# Nanobody edits against a HicA family toxin

The target was a HicA family addiction module toxin from the Parcubacteria group.

Target sequence: MPRFGRKVFSGEETVKILVKHFGFETVKTKGSHVKCRKEVDGRRITTIVPQHKELAPGTFLSALDLAEVTKEKFLIVANKKRK

Starting nanobody, numbered sequentially along the chain: DVQLQASGGGSVQAGGSLRLSCVASQNIFSDGKMGWYRQVPGSQRERVALIFLELLQYAGSVEGRFTISRDNAKNSIYLQMNNLKPEDSAVYYCRALAEYEYWGQGTQVTVSS

This is the structural model for those sequences.
Amino acid sequence: MPRFGRKVFSGEETVKILVKHFGFETVKTKGSHVKCRKEVDGRRITTIVPQHKELAPGTFLSALDLAEVTKEKFLIVANKKRK
Amino acid sequence: DVQLQASGGGSVQAGGSLRLSCVASQNIFSDGKMGWYRQVPGSQRERVALIFLELLQYAGSVEGRFTISRDNAKNSIYLQMNNLKPEDSAVYYCRALAEYEYWGQGTQVTVSS
């Protein structure tokens, strides 16, 4: 699985995947940062994703952690054969 | 490698205040998530406060009483704890999630009634 750990995602890709596959909606944008939010059984989950062309590893991992999406599940969805 | 050092704990009467500090040995805070966790013996660590970019989140039990802040120039985060209660007594740990996950060694907070 080495290629999972080597792909660098953009902010745009990350938001798209969160919205399309993990049930998030985008909410108010401030500058280049996109806030994503999901309601789960009365609980609000919020993360924020900078719209950089290449997300730093800490930024990417932190955004996923706040989204309560494991890196593994995110990468599986990102690698699905959809183009 | 990267080390986090938490400090600022101590004993205080209920209603009192403490300010915790966490310093990193390297510049890791600029693009990662930082936070404070606490643990009472026999329980799992619980998230108290976190900061990521402009996003701040707090546990409901501390909201309005605790404030997390960051000083990137000093590679530091802080937790200002006001109106402390006995149930806030715990070991407080700082955490950084950057390329890797880092934990501080913890600092004891004891609040007497």

All structures and binding effects described here were computed, and none was measured.

## The binder loops on the target's strands and helix

The first candidate changed binder Leu55 to Thr in CDR2, and predicted binding was reduced. Leucine had packed against Thr46 and Ile48 on a target strand, whereas threonine only grazed Ile48. Binder Asp31 also lost its hydrogen bonds to target Thr59. The shorter, more polar side chain probably covered the strand too poorly, and the starting design remained the baseline.

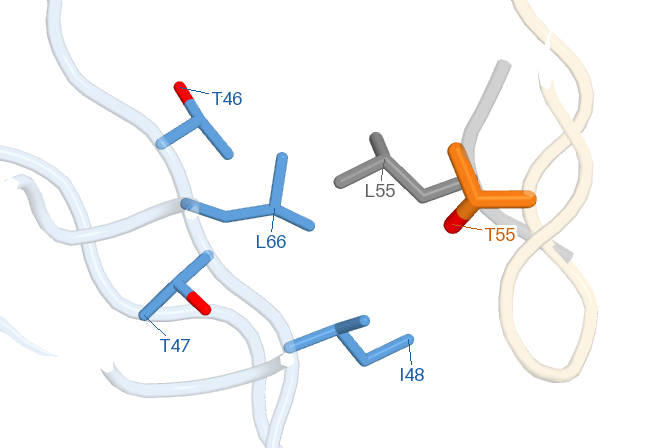
Binder Leu55 to Thr near target Thr46, Thr47, Ile48 and Leu66, with the old side chain in gray, the new one in orange and the target's residues in blue. The close-ups each come from a single predicted structure, whose polar contacts are dashed; the description keeps to bonds found in a majority of the models.

Binder Arg95 to Gly, in CDR3, was favored by the calculation. The edit removed a salt bridge to target Asp65, and glycine made no lasting contact in its place. Nearby, binder Leu97 traded its backbone hydrogen bond to target Ser62 for packing on that residue and left Asp65. These contacts did not readily explain the gain. The candidate became the baseline.

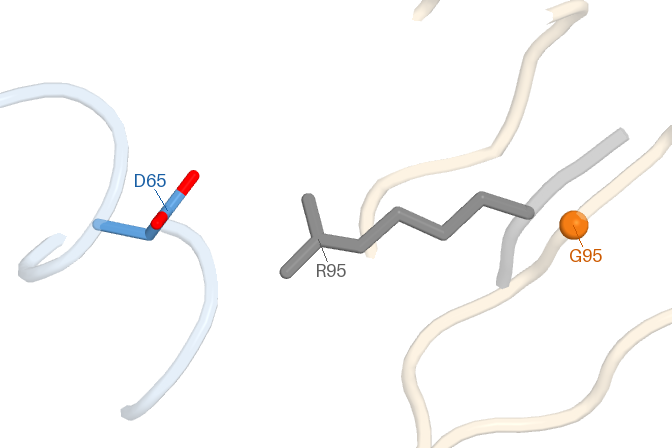
Binder Arg95 to Gly, shown with target Asp65.

Changing binder Ile28 to Pro in CDR1 left predicted binding essentially unchanged. Neither residue had a steady hold on the target, and new packing between binder Leu55 and target Leu66 brought no evident benefit. The edit was set aside.

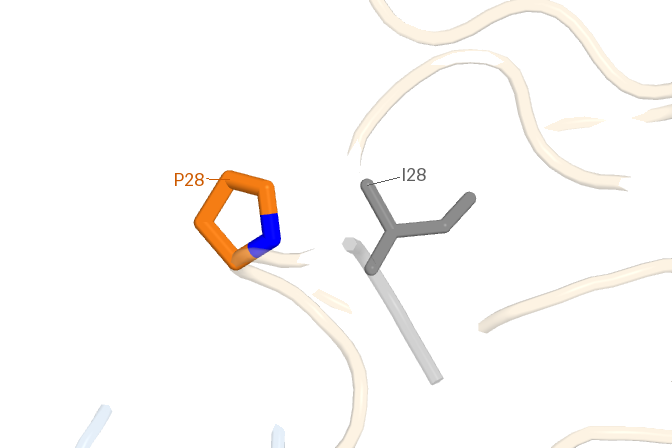
Binder Ile28 to Pro, with the old binder overlaid on the new pose and no target residue near enough to draw.

A candidate combining binder Lys33 to Gln, Leu53 to Val, Leu55 to Ser and Leu97 to Val was expected to be a far weaker binder. Lys33 had paired with target Asp65, and the leucines had covered target His33, Thr46 to Ile48, Pro50, Leu61 and Ser62. No reliable pose emerged afterward. Shrinking so much nonpolar surface was a plausible cause, but no single edit could be blamed, and none was kept.

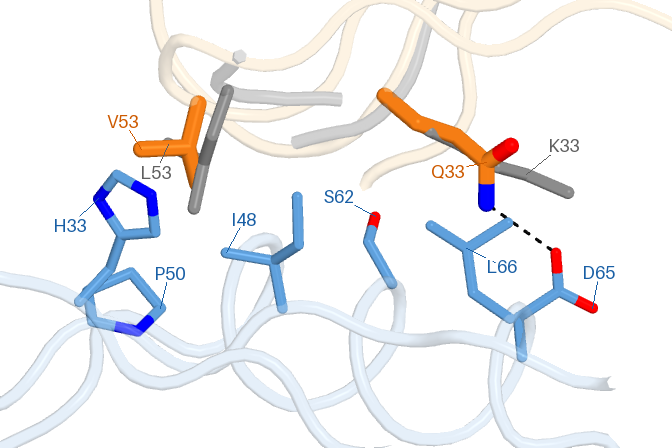
Binder Lys33 to Gln and Leu53 to Val, with target His33, Ile48, Pro50, Ser62, Asp65 and Leu66.

Binder Phe52 to Leu, in CDR2, performed about as well as the baseline in silico. The ring had lain between target Ile48 on the strand and Thr59, Ser62, Ala63 and Leu66 on the helix. Leucine kept Ile48, Ser62 and Leu66, while binder Gln57 gained packing on Leu66. A smaller hydrophobic residue apparently sufficed here, though Phe52 stayed.

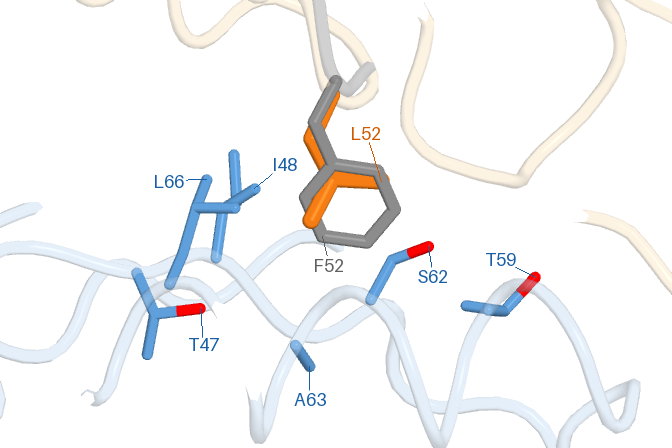
Binder Phe52 to Leu among target Ile48, Thr59, Ser62, Ala63 and Leu66.

## Around target Ser62 and Asp65

Binder Lys33 to Ser, in CDR1, was expected to help. Lysine had formed a salt bridge with target Asp65, packed on target Ser62 and hydrogen-bonded to it through the binder backbone. Serine gave up the salt bridge but kept the backbone bond and added one from its hydroxyl to Ser62. Binder Leu97 regained its backbone bond to Ser62, and binder Glu99 packed on target Pro57. A short polar residue may have let the loops seat better against the helix. This candidate became the baseline.

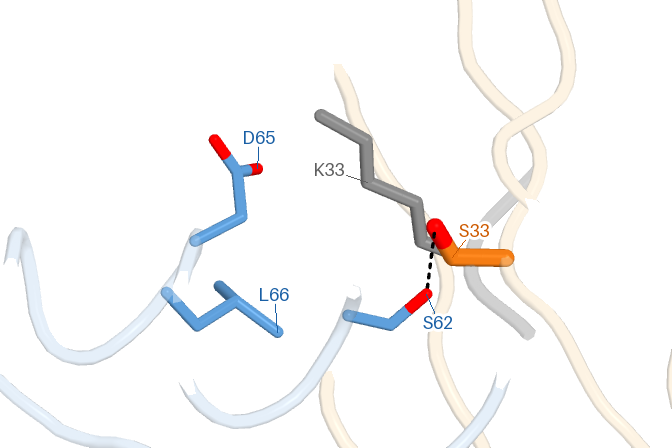
Binder Lys33 to Ser beside target Ser62, Asp65 and Leu66.

The next candidate carried binder Ile28 to Pro, Gln57 to Ile, Gly95 to Arg and Ala98 to Thr, and it outperformed the baseline in silico. Arg95 restored the salt bridge to target Asp65. Ile57 only brushed target Thr46 and Leu66, where glutamine had packed on Leu66. Thr98 was as marginal as alanine, and Pro28 stayed clear of the target. Binder Asp31 exchanged a backbone-to-backbone bond with target Thr59 for side-chain bonds to the backbone of Gly58 and Thr59.

The gain could not be assigned to one edit. Arg95 had earlier been better removed, so one possibility was that it fitted more comfortably once binder Lys33 no longer competed for target Asp65. All four edits were carried forward.

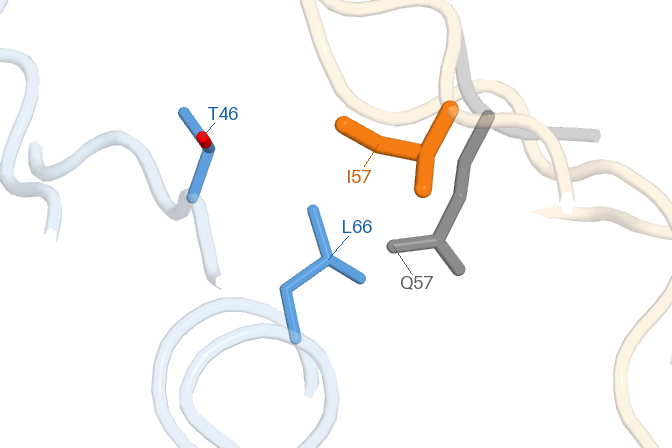
Binder Gln57 to Ile near target Thr46 and Leu66.

Predicted binding fell with binder Gly32 to Ala in CDR1. Glycine had lightly touched target Gly58, Thr59 and Ser62, and alanine reached only Ser62. Neighboring binder Asp31 lost its packing on Gly58 and its bonds to the backbone of Gly58 and Thr59. The methyl group may have nudged the loop away from the start of the helix. Gly32 was retained.

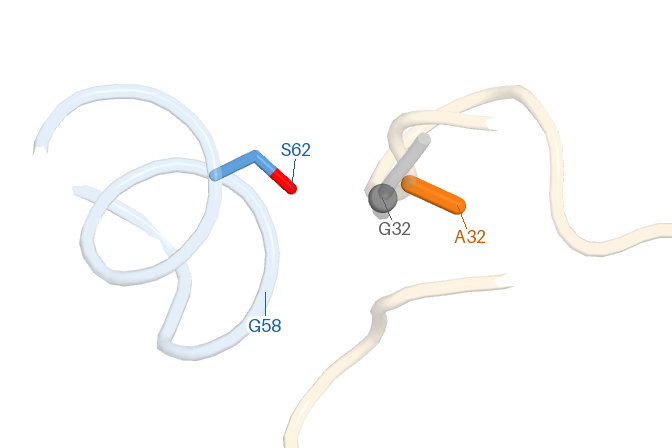
Binder Gly32 to Ala, with target Gly58 and Ser62.

Together, binder Ser30 to Lys, Ser33 to Lys, Ile57 to Gln and Thr98 to Gly were strongly disfavored by the calculation. Lys33 recovered the salt bridge to target Asp65 at the cost of the hydroxyl bond to Ser62, and Gln57 bonded to the backbone of target Thr46. Positions 30 and 98 remained peripheral. Binder Asp31 lost its side-chain bonds to target Thr59, and binder Arg47, in the framework, lost its bond to the Asp65 backbone. The result agreed with the earlier preference for Ser33 without isolating it, and the baseline stood.

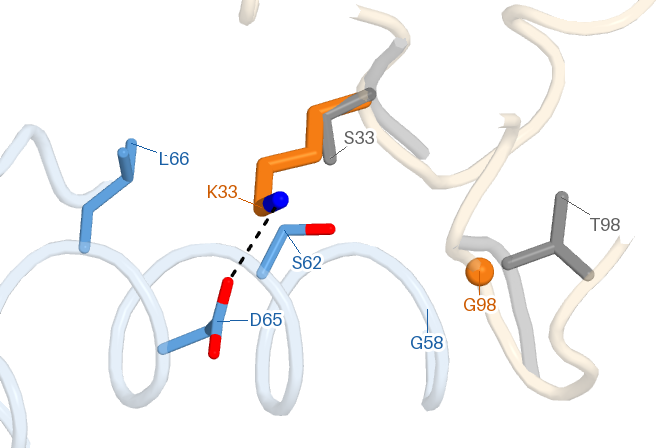
Binder Ser33 to Lys and Thr98 to Gly, with target Gly58, Ser62, Asp65 and Leu66.

## CDR2 and the surface around target Ile48

Binder Leu55 to Gln was expected to hurt. Leucine had spanned target Thr46, Thr47 and Ile48, but glutamine packed on Ile48 alone. Binder Phe52 also lost Ile48, and binder Glu54 lost its hydrogen bond and packing with target His33. As with threonine, a polar replacement seemed to loosen CDR2 beyond the edited position. Leu55 stayed.

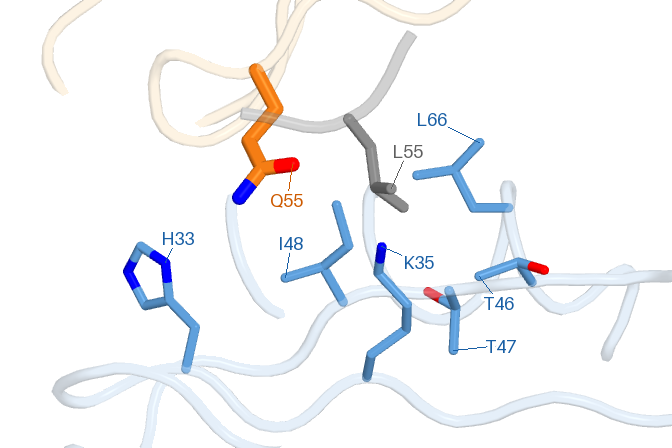
Binder Leu55 to Gln, with target His33, Thr46, Thr47 and Ile48.

The candidate with binder Phe52 to Tyr underperformed in silico. Tyrosine kept most of the ring's packing, apart from target Thr59, and formed hydrogen bonds to the backbone of target Ile48 and Thr59. Burying a hydroxyl means stripping it of water, and the new bonds may not have repaid that cost. Since leucine had been tolerated, the site appeared to prefer a purely nonpolar side chain. The edit was dropped.

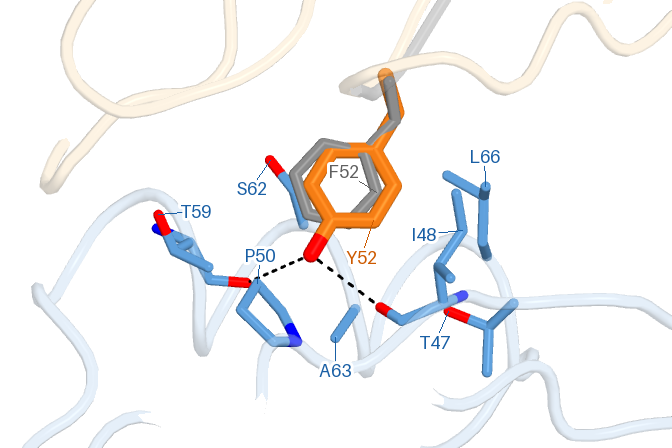
Binder Phe52 to Tyr among target Ile48, Thr59, Ser62, Ala63 and Leu66.

With binder Asp31 to Asn, Phe52 to Met, Leu53 to Asn and Leu55 to Phe, predicted binding was greatly reduced. Phe55 took over target His33, Ile48 and Pro50, formerly covered by Leu53, while Asn53 bonded to target Thr59. Met52 reached target Pro50 but left Ala63 and Leu66, and Asn31 held only a backbone bond to target Gly58. Binder Ser33 and Glu54 lost hydrogen bonds too. The pattern suggested that CDR2 had slid across the target, though the edits' shares were unknown. None was adopted.

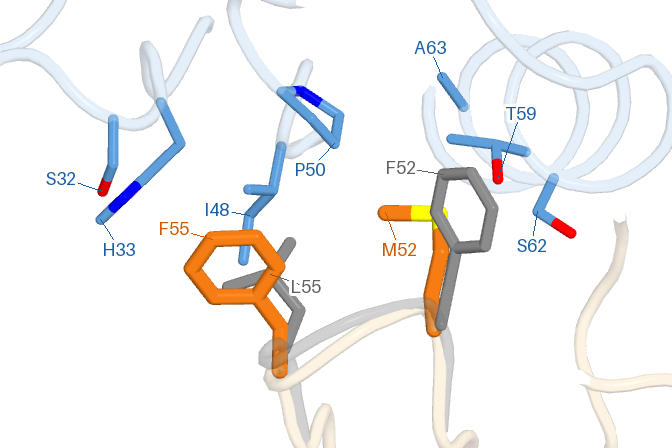
Binder Phe52 to Met and Leu55 to Phe near target His33, Ile48, Pro50 and Thr59, with the old binder overlaid on the new pose.

Binder Leu53 to Arg was expected to give a weaker binder. Arginine still packed on target His33 and Pro50, but it lost Ile48 and found no salt bridge. A long, charged side chain was probably a poor substitute for leucine on this largely nonpolar patch, and the baseline was kept.

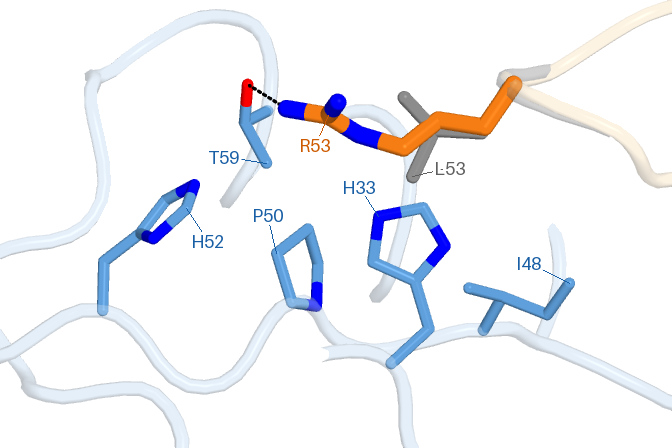
Binder Leu53 to Arg, with target His33, Ile48 and Pro50.

## The helix face and the edges of the interface

The calculation heavily disfavored a candidate with binder Gly32 to Asp, Ser33 to Thr, Leu50 to Tyr and Thr98 to Val. In the baseline, Gly32 and Thr98 had skimmed the target helix, Ser33 had bonded to target Ser62, and Leu50 had packed on target Leu66. The edited binder could not be placed with confidence. Extra bulk against the helix may have been responsible, but there were no trustworthy contacts to confirm it. The set was discarded.

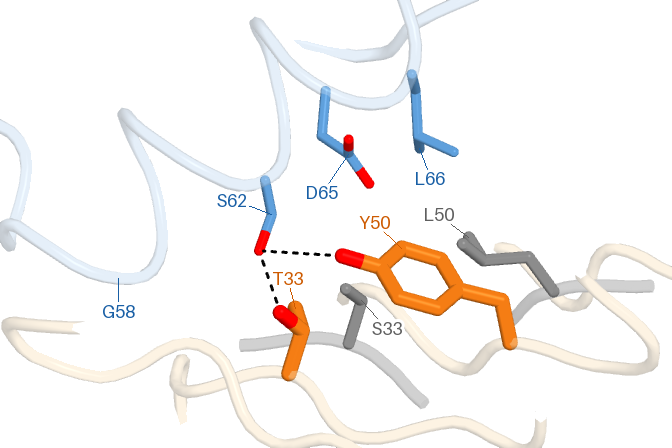
Binder Leu50 to Tyr and Ser33 to Thr, with target Gly58, Ser62, Asp65 and Leu66.

Binder Asp31 to Asn, Gly32 to Ser, Leu50 to Val and Glu99 to Gln together made little difference to predicted binding. Asn31 kept packing on target Ala56 and a bond to Thr59, but not the bonds to the target backbone. Ser32 made only light contact, Val50 still packed on target Leu66, and Gln99 lost the salt bridge to target Arg6. The tolerance of serine here argued against a strict need for glycine at binder position 32, although the other edits might have masked a cost. The baseline did not change.

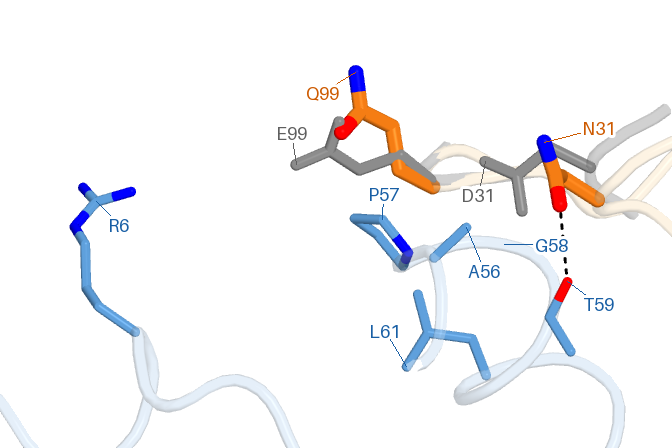
Binder Asp31 to Asn and Glu99 to Gln, with target Arg6, Ala56, Pro57, Gly58 and Thr59.

Binder Glu99 to His, in CDR3, was expected neither to help nor to hurt. Histidine kept the packing on target Pro57 and lost the salt bridge to target Arg6. That pair may have contributed little, as is common for charges exposed to water. Glu99 remained.

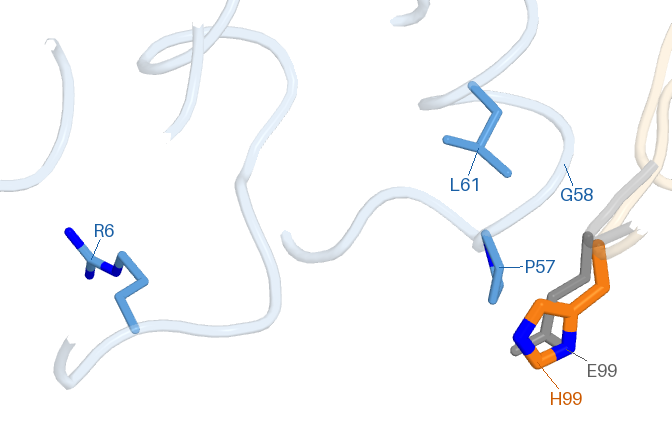
Binder Glu99 to His near target Arg6 and Pro57.

For binder Glu99 to Met, predicted binding was also about the same. Methionine rested on target Pro57 with no charge to offer Arg6. The position seemed to accept quite different chemistries, and the edit was not taken up.

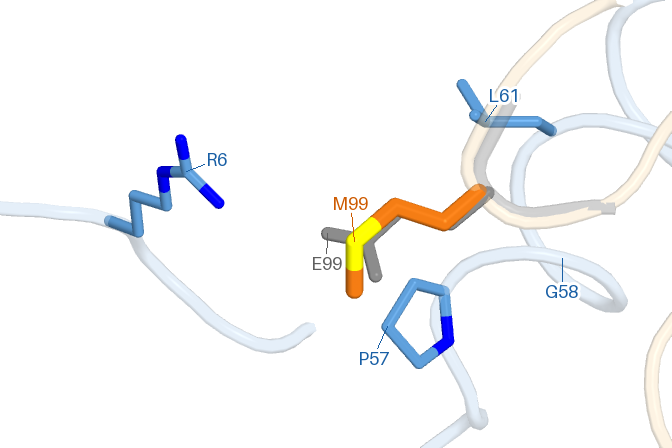
Binder Glu99 to Met near target Arg6 and Pro57.

Binder Leu55 to Val underperformed the baseline in silico. Valine kept target Ile48 but lost Thr46 and Thr47, and binder Glu54 lost its contacts with target His33 and Ile48. Because valine is nonpolar, hydrophobicity alone was evidently not enough. Together with threonine and glutamine, it suggested a need for leucine's reach and shape as well. Leu55 was kept.

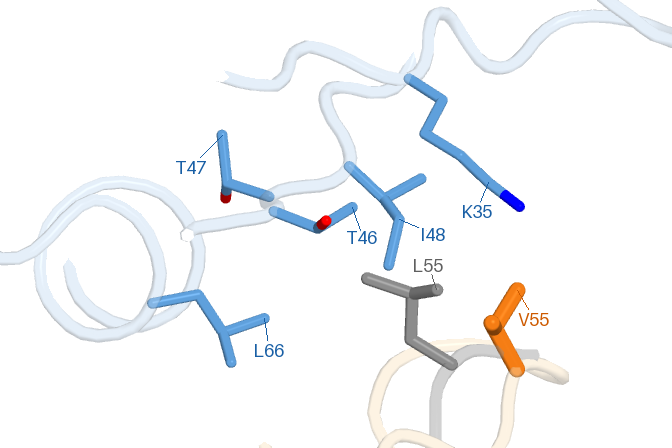
Binder Leu55 to Val, with target Thr46, Thr47 and Ile48.

Binder Ile57 to Thr was neither favored nor disfavored by the calculation. Isoleucine had made glancing contact with target Thr46 and Leu66, and threonine packed on Leu66. This small rearrangement at the edge of the site appeared to matter little, so Ile57 stayed.

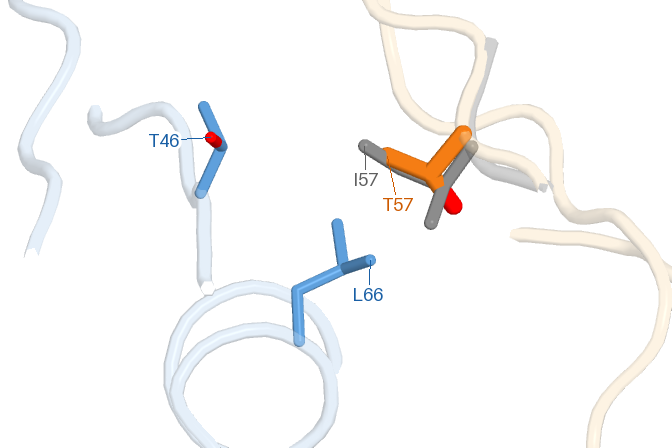
Binder Ile57 to Thr near target Thr46 and Leu66.

## The resulting design

The best design differed from the start by binder Ile28 to Pro, Lys33 to Ser, Gln57 to Ile and Ala98 to Thr, with Arg95 removed and later restored. It was expected to be a far stronger binder than the starting nanobody, and its interface was modelled with confidence.

Final sequence: DVQLQASGGGSVQAGGSLRLSCVASQNPFSDGSMGWYRQVPGSQRERVALIFLELLIYAGSVEGRFTISRDNAKNSIYLQMNNLKPEDSAVYYCRALTEYEYWGQGTQVTVSS

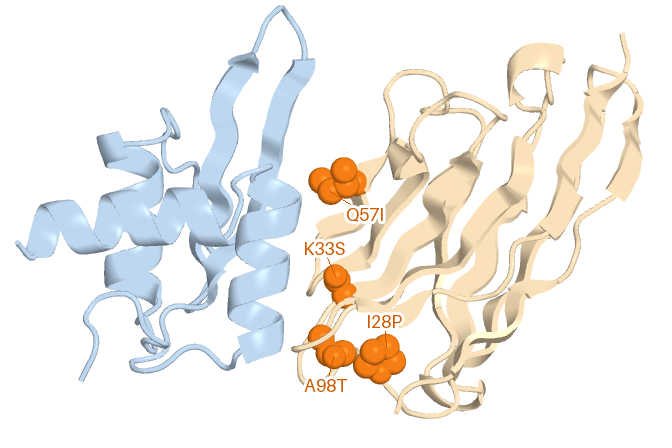
The whole final complex, with the target in pale blue, the binder in pale orange and the side chains that differ from the start as orange spheres.

## What this target wants from a binder

The predictions favored nonpolar CDR2 side chains around target Ile48 and Leu66. Binder position 52 suited phenylalanine or leucine between strand and helix. Leu53 covered target His33, Ile48 and Pro50, while Leu55 lay along Thr46 to Ile48 and did better than every single replacement tried. Beside them, binder Glu54 bonded to target His33, and binder Leu50 packed on target Leu66.

Along the helix, the calculations favored short polar residues in CDR1. Binder Ser33, bonded to target Ser62, was the one retained change shown to help on its own. Binder Asp31, next to Gly32, held target Gly58 and Thr59, although Asn31 and Ser32 were tolerated in one combination. Binder Leu97 added a backbone bond to Ser62, and Arg47 and Arg95 paired with target Asp65, with the value of Arg95 apparently depending on its surroundings. Binder positions 28, 57 and 99 were permissive in the single edits tried.

The predictions argued against shorter or polar residues at binder position 55, arginine at 53, tyrosine at 52, alanine at 32 and lysine at 33. They favored preserving close nonpolar packing and the hydrogen bonds to target Ser62 over simply adding salt bridges or buried polar groups.